# Reading a minibinder interface through its mutations

The target is an isochorismatase-like domain-containing protein from Alicyclobacillaceae, and the sequence shown may be one domain of it.

Target sequence: MKKALIITDIQSDFLGNMDYIYPLCQKYLDKAGDSYDLVILTHWKHEENENENTLLLQHKKATVIEKRGYSALTDEVKQLLQENNIETVHLGGIDSDMAVMATMYSLLDAGYKVQVLEGLLASYSTRNWESTTIMRFVLGDDNVLQVGGDRVWM

Starting binder, 91 residues: QRRRFDEFLRDIRFFKKTFPPRGEIDRLFDEFIERFERRLERGNYTFSELRRLFDKFMRALRANDLSEDQEKVRDKIYNAFQRLFFEIYFE

A model of the two together, with the target as the first chain:
């Protein structure tokens, strides 16, 4: 079963009040990134950052995809997912109510199984809980994954 | 680990101060904190049990009329819970 990880738009020009999400996403990449068949990091390019590398996340397996819109499912990403026979996409990044949400719907429309990594989401507009509530309704509770939720505690 | 849970509850108590004392919301905070602490003290908790307590608390908060600023605090509470379990996972 082939899995891809897509993390959207963790870039210094977008973080604002969400700066806490960068180290969380980077830790996840460091620990779990090698387990994916494909790792995609998106970088939203616009006129103000055209000549700057504002993307913060790094991983040896990562393919960086530039985009100028909300959905990460560009023609380039579609081709990568197909070439790698990806069946399931794990999704994180910012904003949960914007780029992440658009990407989720695009992937569903394209026929992929989507699982959102709840701990790797943030929302500048402070709507992270609302966003993940919608995602649970759309995807089903079993497809909104809690990072750290699979351990048995004493 | 228990240190991280104690830090989380301290944050919850801090967030509680943004709401009127002695009201329905104040009571919801106190009930959540007490039940969460009781689970931790027993030592036989699971993520699912703690998540269910938290989800009930969040739903109860949503059932109340909150100002825009109070909704932002509710989101911070949600994010604090997510961060707690993420950090424990990577310890």
């Amino acid at each position: 079963m082939k899995k891809a990880l897509i993390i959207t738009d963790i870039q210094s020009d977008f973080l604002g009040n969400m700066d806490y999400i960068y180290p969380l996403c980077q830790k996840y990449l460091d620990k779990a990134g090698d387990s994916y068949d494909l790792v995609i990091l998106t970088h939203w390019k616009h006129e103000e950052n055209e000549n700057e590398n504002t993307l913060l996340l790094q991983h040896k397996k990562a393919t960086v995809i530039e985009k100028r819109g909300y959905s990460a499912l560009t023609d380039e990403v579609k081709q990568l997912l197909q070439e790698n026979n990806i069946e399931t996409v794990h999704l994180g990044g910012i904003d949960s109510d914007m780029a992440v949400m658009a990407t989720m719907y695009s992937l569903l429309d394209a026929g992929y199984k989507v699982q959102v990594l709840e701990g790797l989401l943030a929302s500048y507009s402070t709507r992270n809980w609302e966003s993940t509530t919608i995602m649970r309704f759309v995807l089903g509770d079993d497809n909104v994954l809690q990072v750290g939720g699979d351990r048995v505690w004493m | 680990q228990r240190r991280r849970f104690d830090e989380f509850l301290r944050d919850i108590r801090f967030f509680k101060k943004t709401f009127p004392p002695r009201g329905e919301i104040d009571r919801l905070f106190d009930e959540f904190i007490e039940r969460f602490e009781r689970r931790l003290e027993r030592g036989n908790y699971t993520f699912s049990e703690l998540r269910r307590l938290f989800d009930k608390f969040m739903r109860a908060l949503r059932a109340n009329d909150l100002s825009e600023d109070q909704e932002k605090v509710r989101d911070k509470i949600y994010n604090a819970f997510q961060r707690l379990f993420f950090e424990i996972y990577f310890e």

The target's site includes a helical patch from Tyr20 to Lys31, a loop around Glu118, the stretch from Thr126 to Arg136, and a terminal loop from Gln146 to Met154. All structures and outcomes here come from computer prediction, not laboratory measurement.

Each design is built on, and compared with, the working design: the best so far, initially the starting binder. Mutations are always in the binder.

## Design 1: Gln1 to Glu

What does an acidic side chain do at the binder's N-terminus?

Result: Predicted binding is essentially unchanged, and the mutation is not kept. Gln1 rests against target Trp153, whereas Glu makes no lasting contact. Binder Phe47 now touches that tryptophan, which may compensate.

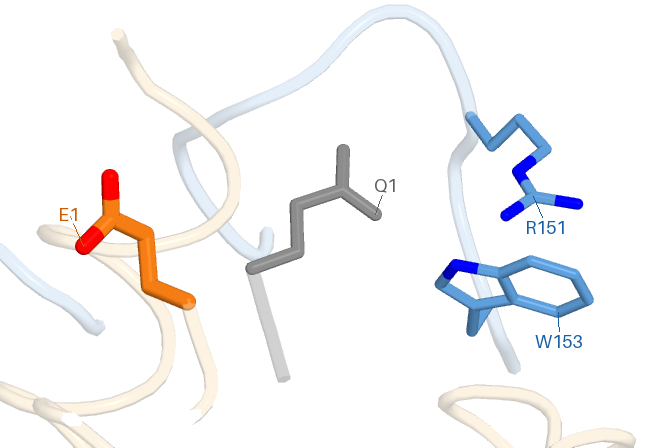
Gln1 to Glu near target Arg151 and Trp153, with the old side chain gray, the new one orange and target residues blue. Each close-up shows one of several predicted models, with close polar atoms joined by dashes; the description keeps to bonds found in a majority of the models.

## Design 2: Phe47 to Gly, Arg62 to Ile, Phe86 to Tyr

How do two mutations in helix 3 combine with an added hydroxyl in helix 4?

Result: The design underperforms in silico and is set aside. Gly47 gives up packing against target Gln146 and Gly149, although new backbone hydrogen bonds form along that loop. Ile62 still touches target Trp129. Tyr86 keeps target Leu120 and Val147 and adds Gly119, but leaves Leu24, Lys27 and Tyr28. Lost aromatic packing at either position could explain the decline.

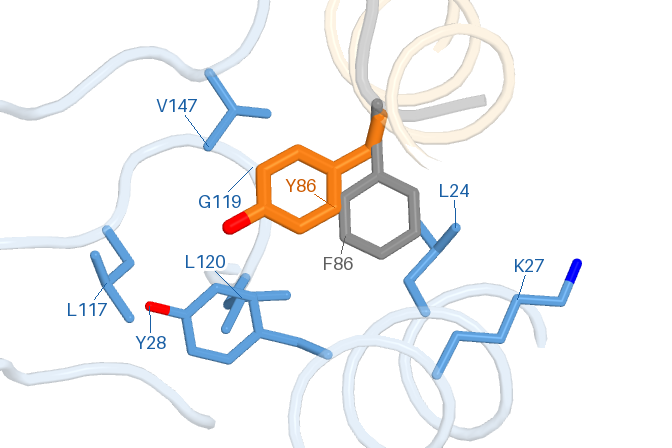
Phe86 to Tyr among target Leu24, Lys27, Tyr28, Leu120 and Val147.

## Design 3: Arg74 to Tyr, Tyr78 to His, Tyr89 to Val

What follows from changing three side chains along helix 4?

Result: Binding is predicted to weaken sharply, with no reliable placement of the binder, so the mutations are dropped. In the working design, Arg74 lies on target Trp129 and forms a salt bridge with Glu130. Tyr78 hydrogen-bonds to target Glu118 and Thr132, and Tyr89 covers target Val147, Gly148 and Arg151. The replacements remove a positive charge and shorten both tyrosine positions, but their effects cannot be separated.

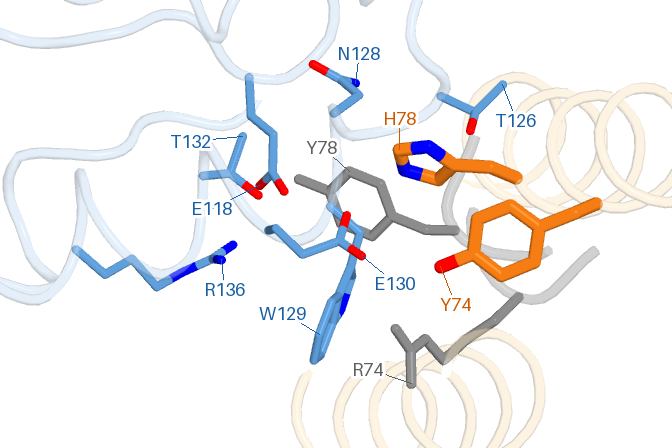
Tyr78 to His and Arg74 to Tyr near target Glu118, Trp129, Glu130 and Thr132.

## Design 4: Asp75 to Lys

How does the binder respond to a charge reversal in helix 4?

Result: This mutation is expected to reduce affinity greatly and is not kept. No dependable bound arrangement emerges. Asp75 sits near target Glu130, so a positive charge might seem attractive. However, it also nestles against target Thr126 to Asn128 and hydrogen-bonds to the backbone of Asn128 and Trp129. A short carboxylate can accept bonds from backbone NH groups, which lysine's amine cannot, and that role probably outweighs the nearby repulsion.

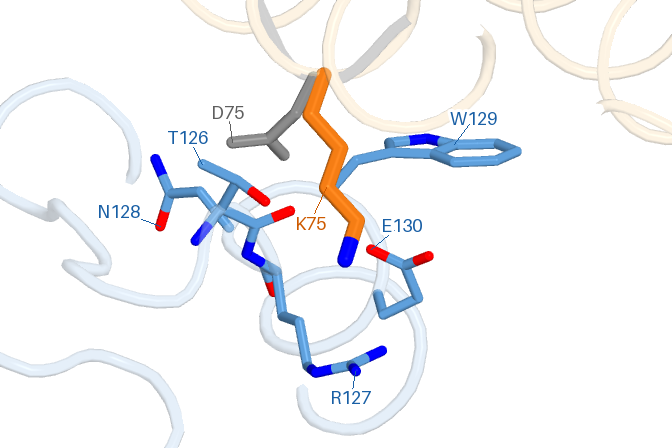
Asp75 to Lys, overlaid on the earlier design's pose beside target Thr126 through Glu130.

## Design 5: Asn44 to Pro

What happens with proline in the loop before helix 3?

Result: It is predicted to strengthen binding, and this becomes the working design. Asn44 has no consistent partner, while Pro44 lies against target Met154. Binder Phe47 also gains target Trp153, though Phe90 loses target Tyr28. Proline's nonpolar ring suits methionine, and its restricted backbone may steady the loop.

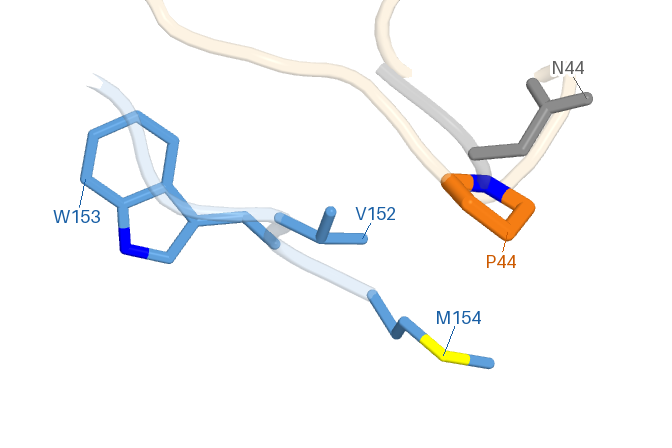
Asn44 to Pro beside target Val152, Trp153 and Met154.

## Design 6: Tyr45 to Phe

Does the hydroxyl on the next loop residue matter?

Result: The two designs perform about equally in silico, so Tyr45 stays for now. Either ring lies on target Trp153, and the backbone hydrogen bond to that residue persists. The hydroxyl appears dispensable.

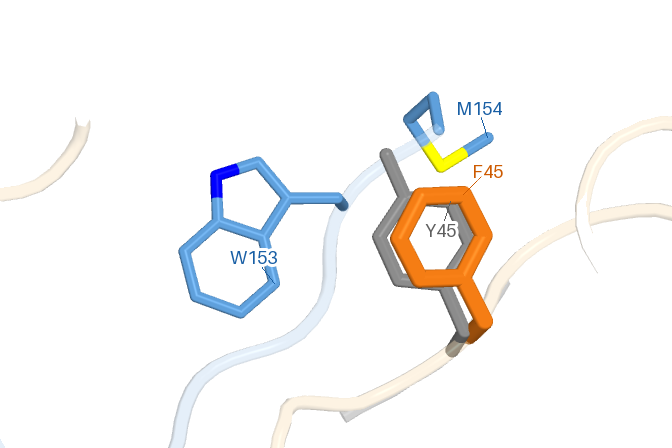
Tyr45 to Phe near target Trp153 and Met154.

## Design 7: Gln1 to Trp, Gln82 to Phe, Phe86 to Trp

What do larger aromatics do at the N-terminus and in helix 4?

Result: The design is predicted to bind more weakly and is not adopted. Trp1 keeps target Trp153 and adds Met154. Phe82 still touches target Glu118 but cannot make glutamine's hydrogen bond to it. Trp86 bonds to the Glu118 backbone and shifts from target Leu24 and Lys27 toward Tyr28, Gly119 and Val147. A nonpolar ring beside a carboxylate is one plausible cost, and the shift at position 86 is another.

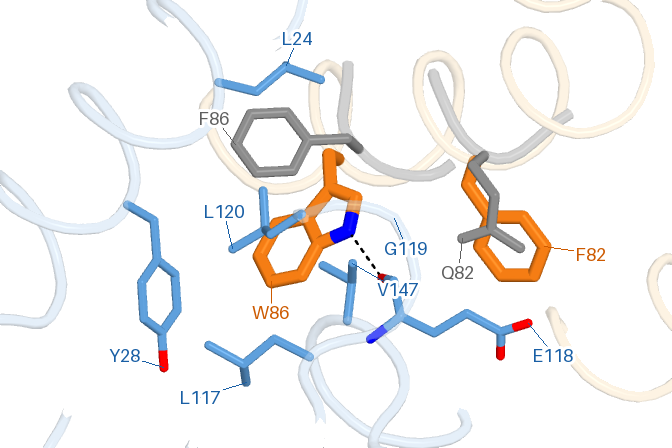
Phe86 to Trp and Gln82 to Phe near target Leu24, Tyr28, Glu118 and Val147.

## Design 8: Lys72 to Leu

How does a nonpolar residue fare early in helix 4?

Result: Affinity is expected to fall, so Lys72 remains. Both side chains touch target Thr126. Elsewhere, binder Ile88 loses a backbone hydrogen bond to target Arg151, while Phe90 regains target Tyr28. These contacts offer no clear explanation.

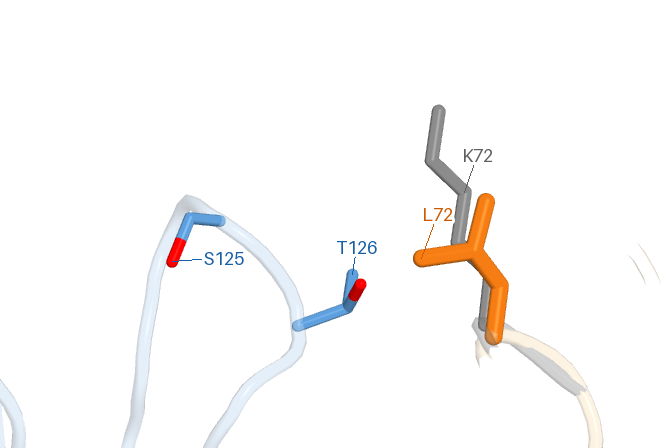
Lys72 to Leu beside target Ser125 and Thr126.

## Design 9: Thr46 to Ile, Met58 to Val, Ile88 to Leu

What comes of aliphatic replacements in the loop, helix 3 and helix 4?

Result: The combination underperforms badly in silico and is discarded. Thr46 brushes target Asp150 through Trp153, but Ile46 grazes only Val152. Val58 still meets target Trp129. Leu88 stays on target Trp153 without the backbone bond to Arg151. Binder Ser48 also loses its hydrogen bonds to target Asp150, and Phe47 leaves Trp153. The grip on the terminal loop seems to loosen, though no single mutation can be blamed.

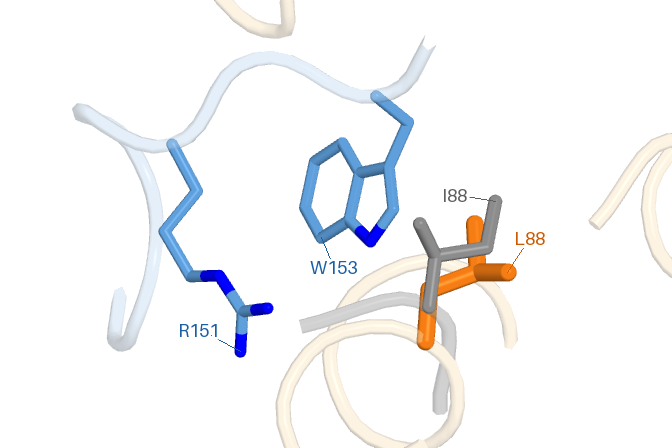
Ile88 to Leu near target Arg151 and Trp153.

## Design 10: Tyr45 to Phe, Glu71 to Ile, Phe85 to Met

How does Phe45 behave alongside two mutations in helix 4?

Result: This design is predicted to bind more tightly, and all three mutations carry forward. Phe45 preserves the contacts with target Trp153. Ile71 only skims target Arg127, but it removes a negative charge near target Glu130. Flexible Met85 meets target Gln146, whereas Phe85 touches Trp153. Since Phe45 alone makes little difference, the gain likely involves relieved repulsion at position 71, repacking at 85, or both.

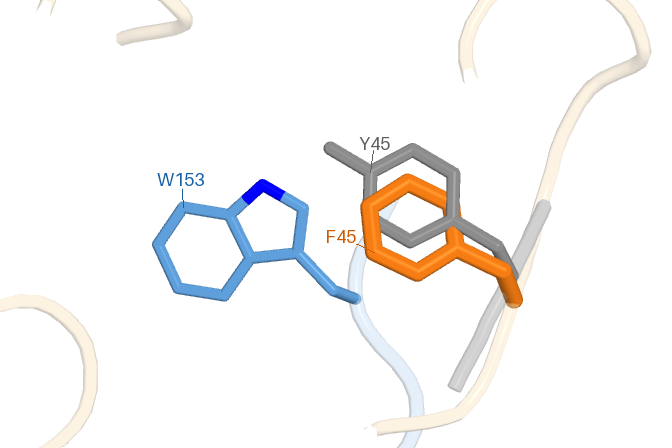
Tyr45 to Phe beside target Trp153.

## Design 11: Met58 to Leu, Arg83 to Val, Glu87 to Tyr

What if a swap in helix 3 accompanies the removal of two charges from helix 4?

Result: The mutations are expected to enhance affinity, giving a new working design. Leu58 retains target Trp129, and Val83 retains target Tyr20. Glu87 has no stable contact, but Tyr87 reaches target Leu24. Binder Phe47 also gains a backbone hydrogen bond with target Arg151. Better nonpolar coverage of Tyr20 and Leu24 is a reasonable explanation, although the credit belongs to the set.

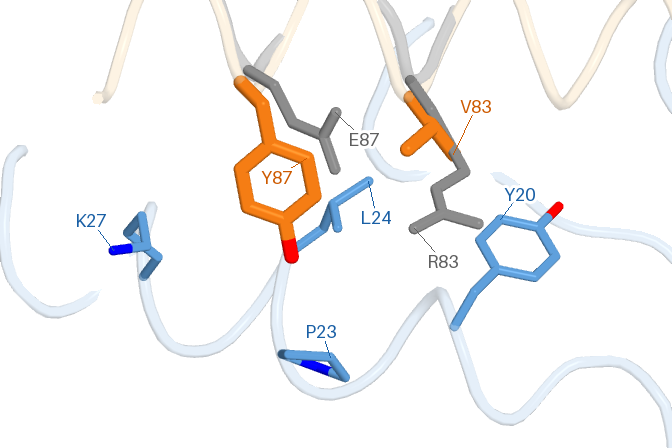
Arg83 to Val and Glu87 to Tyr near target Tyr20, Pro23, Leu24 and Lys27.

## Design 12: Ile88 to Met

Does an unbranched side chain make a difference late in helix 4?

Result: Predicted affinity holds about level, and Ile88 stays. Met88 keeps the packing on target Trp153 and adds a backbone hydrogen bond to Arg151. Either nonpolar shape seems adequate beside the tryptophan.

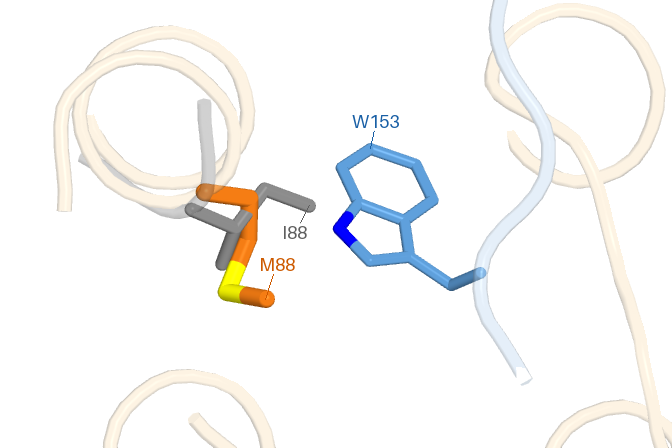
Ile88 to Met beside target Trp153.

## Design 13: Asp55 to Glu

What does lengthening an acid in helix 3 do?

Result: There is no appreciable change in silico, so Asp55 is retained. Aspartate has no regular partner, and the longer glutamate just grazes target Arg136 without forming a salt bridge. Binder Gln82 loses its hydrogen bond to target Glu118, with no evident net cost.

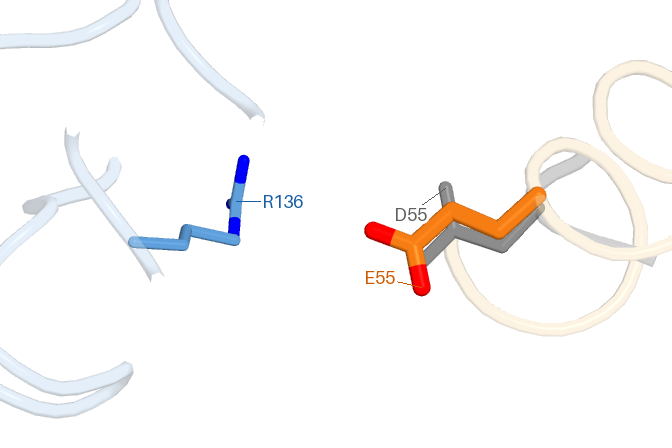
Asp55 to Glu near target Arg136.

## Design 14: Arg51 to Glu, Leu58 to Asn, Phe90 to Tyr

How do a charge reversal and a polar swap in helix 3 combine with a hydroxyl near the C-terminus?

Result: The set is predicted to weaken binding substantially and is rejected. Arg51 sits near target Arg136, a like charge, but forms a salt bridge with Glu118. Glu51 loses that bridge and rests on target Gln146. Asn58 hardly reaches target Trp129, and binder Arg74 leaves it too. Tyr90 keeps phenylalanine's partners, target Lys27, Tyr28, Lys31 and Val147, so the helix 3 mutations are the likelier causes.

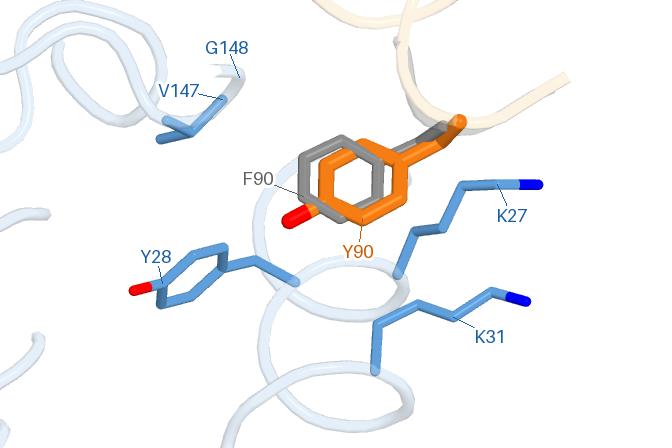
Phe90 to Tyr among target Lys27, Tyr28, Lys31 and Val147.

## Design 15: Phe5 to Tyr, Arg59 to Tyr, Phe86 to Trp

What do new aromatic side chains do across helices 1, 3 and 4?

Result: The design is predicted to bind far more weakly and is not kept. Tyr5 loses phenylalanine's contact with target Trp153. Tyr59 lies on target Trp129, which arginine only brushes. Trp86 trades target Tyr28 and Leu120 for Gly119. Binder Pro44 and Phe45 also let go of target Met154 and Trp153, suggesting that disruption there outweighs the new packing.

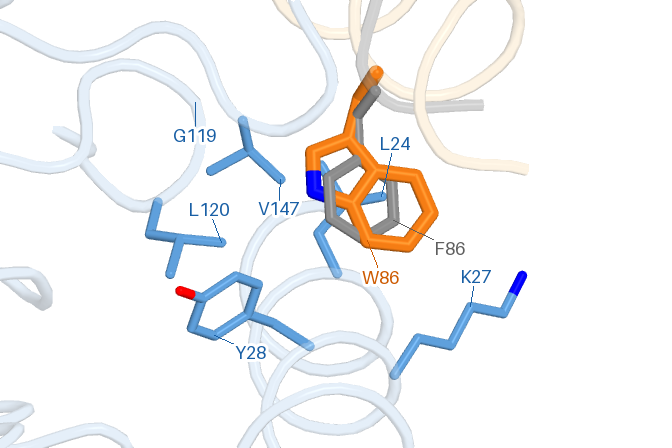
Phe86 to Trp among target Leu24, Lys27, Tyr28, Gly119, Leu120 and Val147.

## What this target wants from a binder

Design 11 is the best overall. It far outperforms the starting binder in silico and has a confidently predicted interface. It carries Pro44, Phe45, Leu58, Ile71, Val83, Met85 and Tyr87.

Final sequence: QRRRFDEFLRDIRFFKKTFPPRGEIDRLFDEFIERFERRLERGPFTFSELRRLFDKFLRALRANDLSEDQIKVRDKIYNAFQVLMFYIYFE

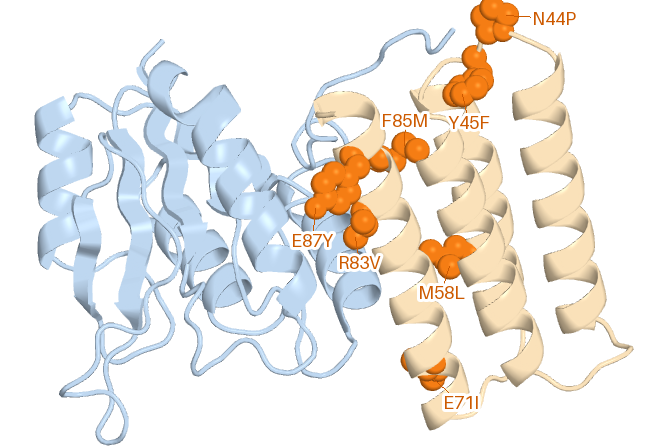
The final complex, with the target pale blue, the binder pale orange and side chains that differ from the start as orange spheres.

The predictions favor a polar core on helix 4. Binder Asp75 bonds to the backbone of target Asn128 and Trp129, while Tyr78, Asn79 and Gln82 bond to target Glu118, Thr132, Tyr20 and Asn128. Arg51 adds a salt bridge to target Glu118.

Around that core, they favor mostly nonpolar packing. Binder Val83, Phe86, Tyr87 and Phe90 cover the target's Tyr20 to Lys31 patch, and Leu58 joins Arg62 and Arg74 on target Trp129. Along the target's terminal loop, Pro44 meets Met154, and Phe5, Phe45, Phe47 and Ile88 surround Trp153, supported by hydrogen bonds from binder positions 45, 47 and 48. Position 45 accepts Tyr or Phe, and position 88 accepts Ile or Met.

The clearest mutations to avoid are Asp75 to Lys and Lys72 to Leu, each predicted to weaken binding on its own. Evidence from combined mutations also argues, less firmly, against enlarging Phe86, shortening Tyr78, reversing Arg51's charge, placing Val or Asn at 58, or disturbing the hold on the target's terminal loop.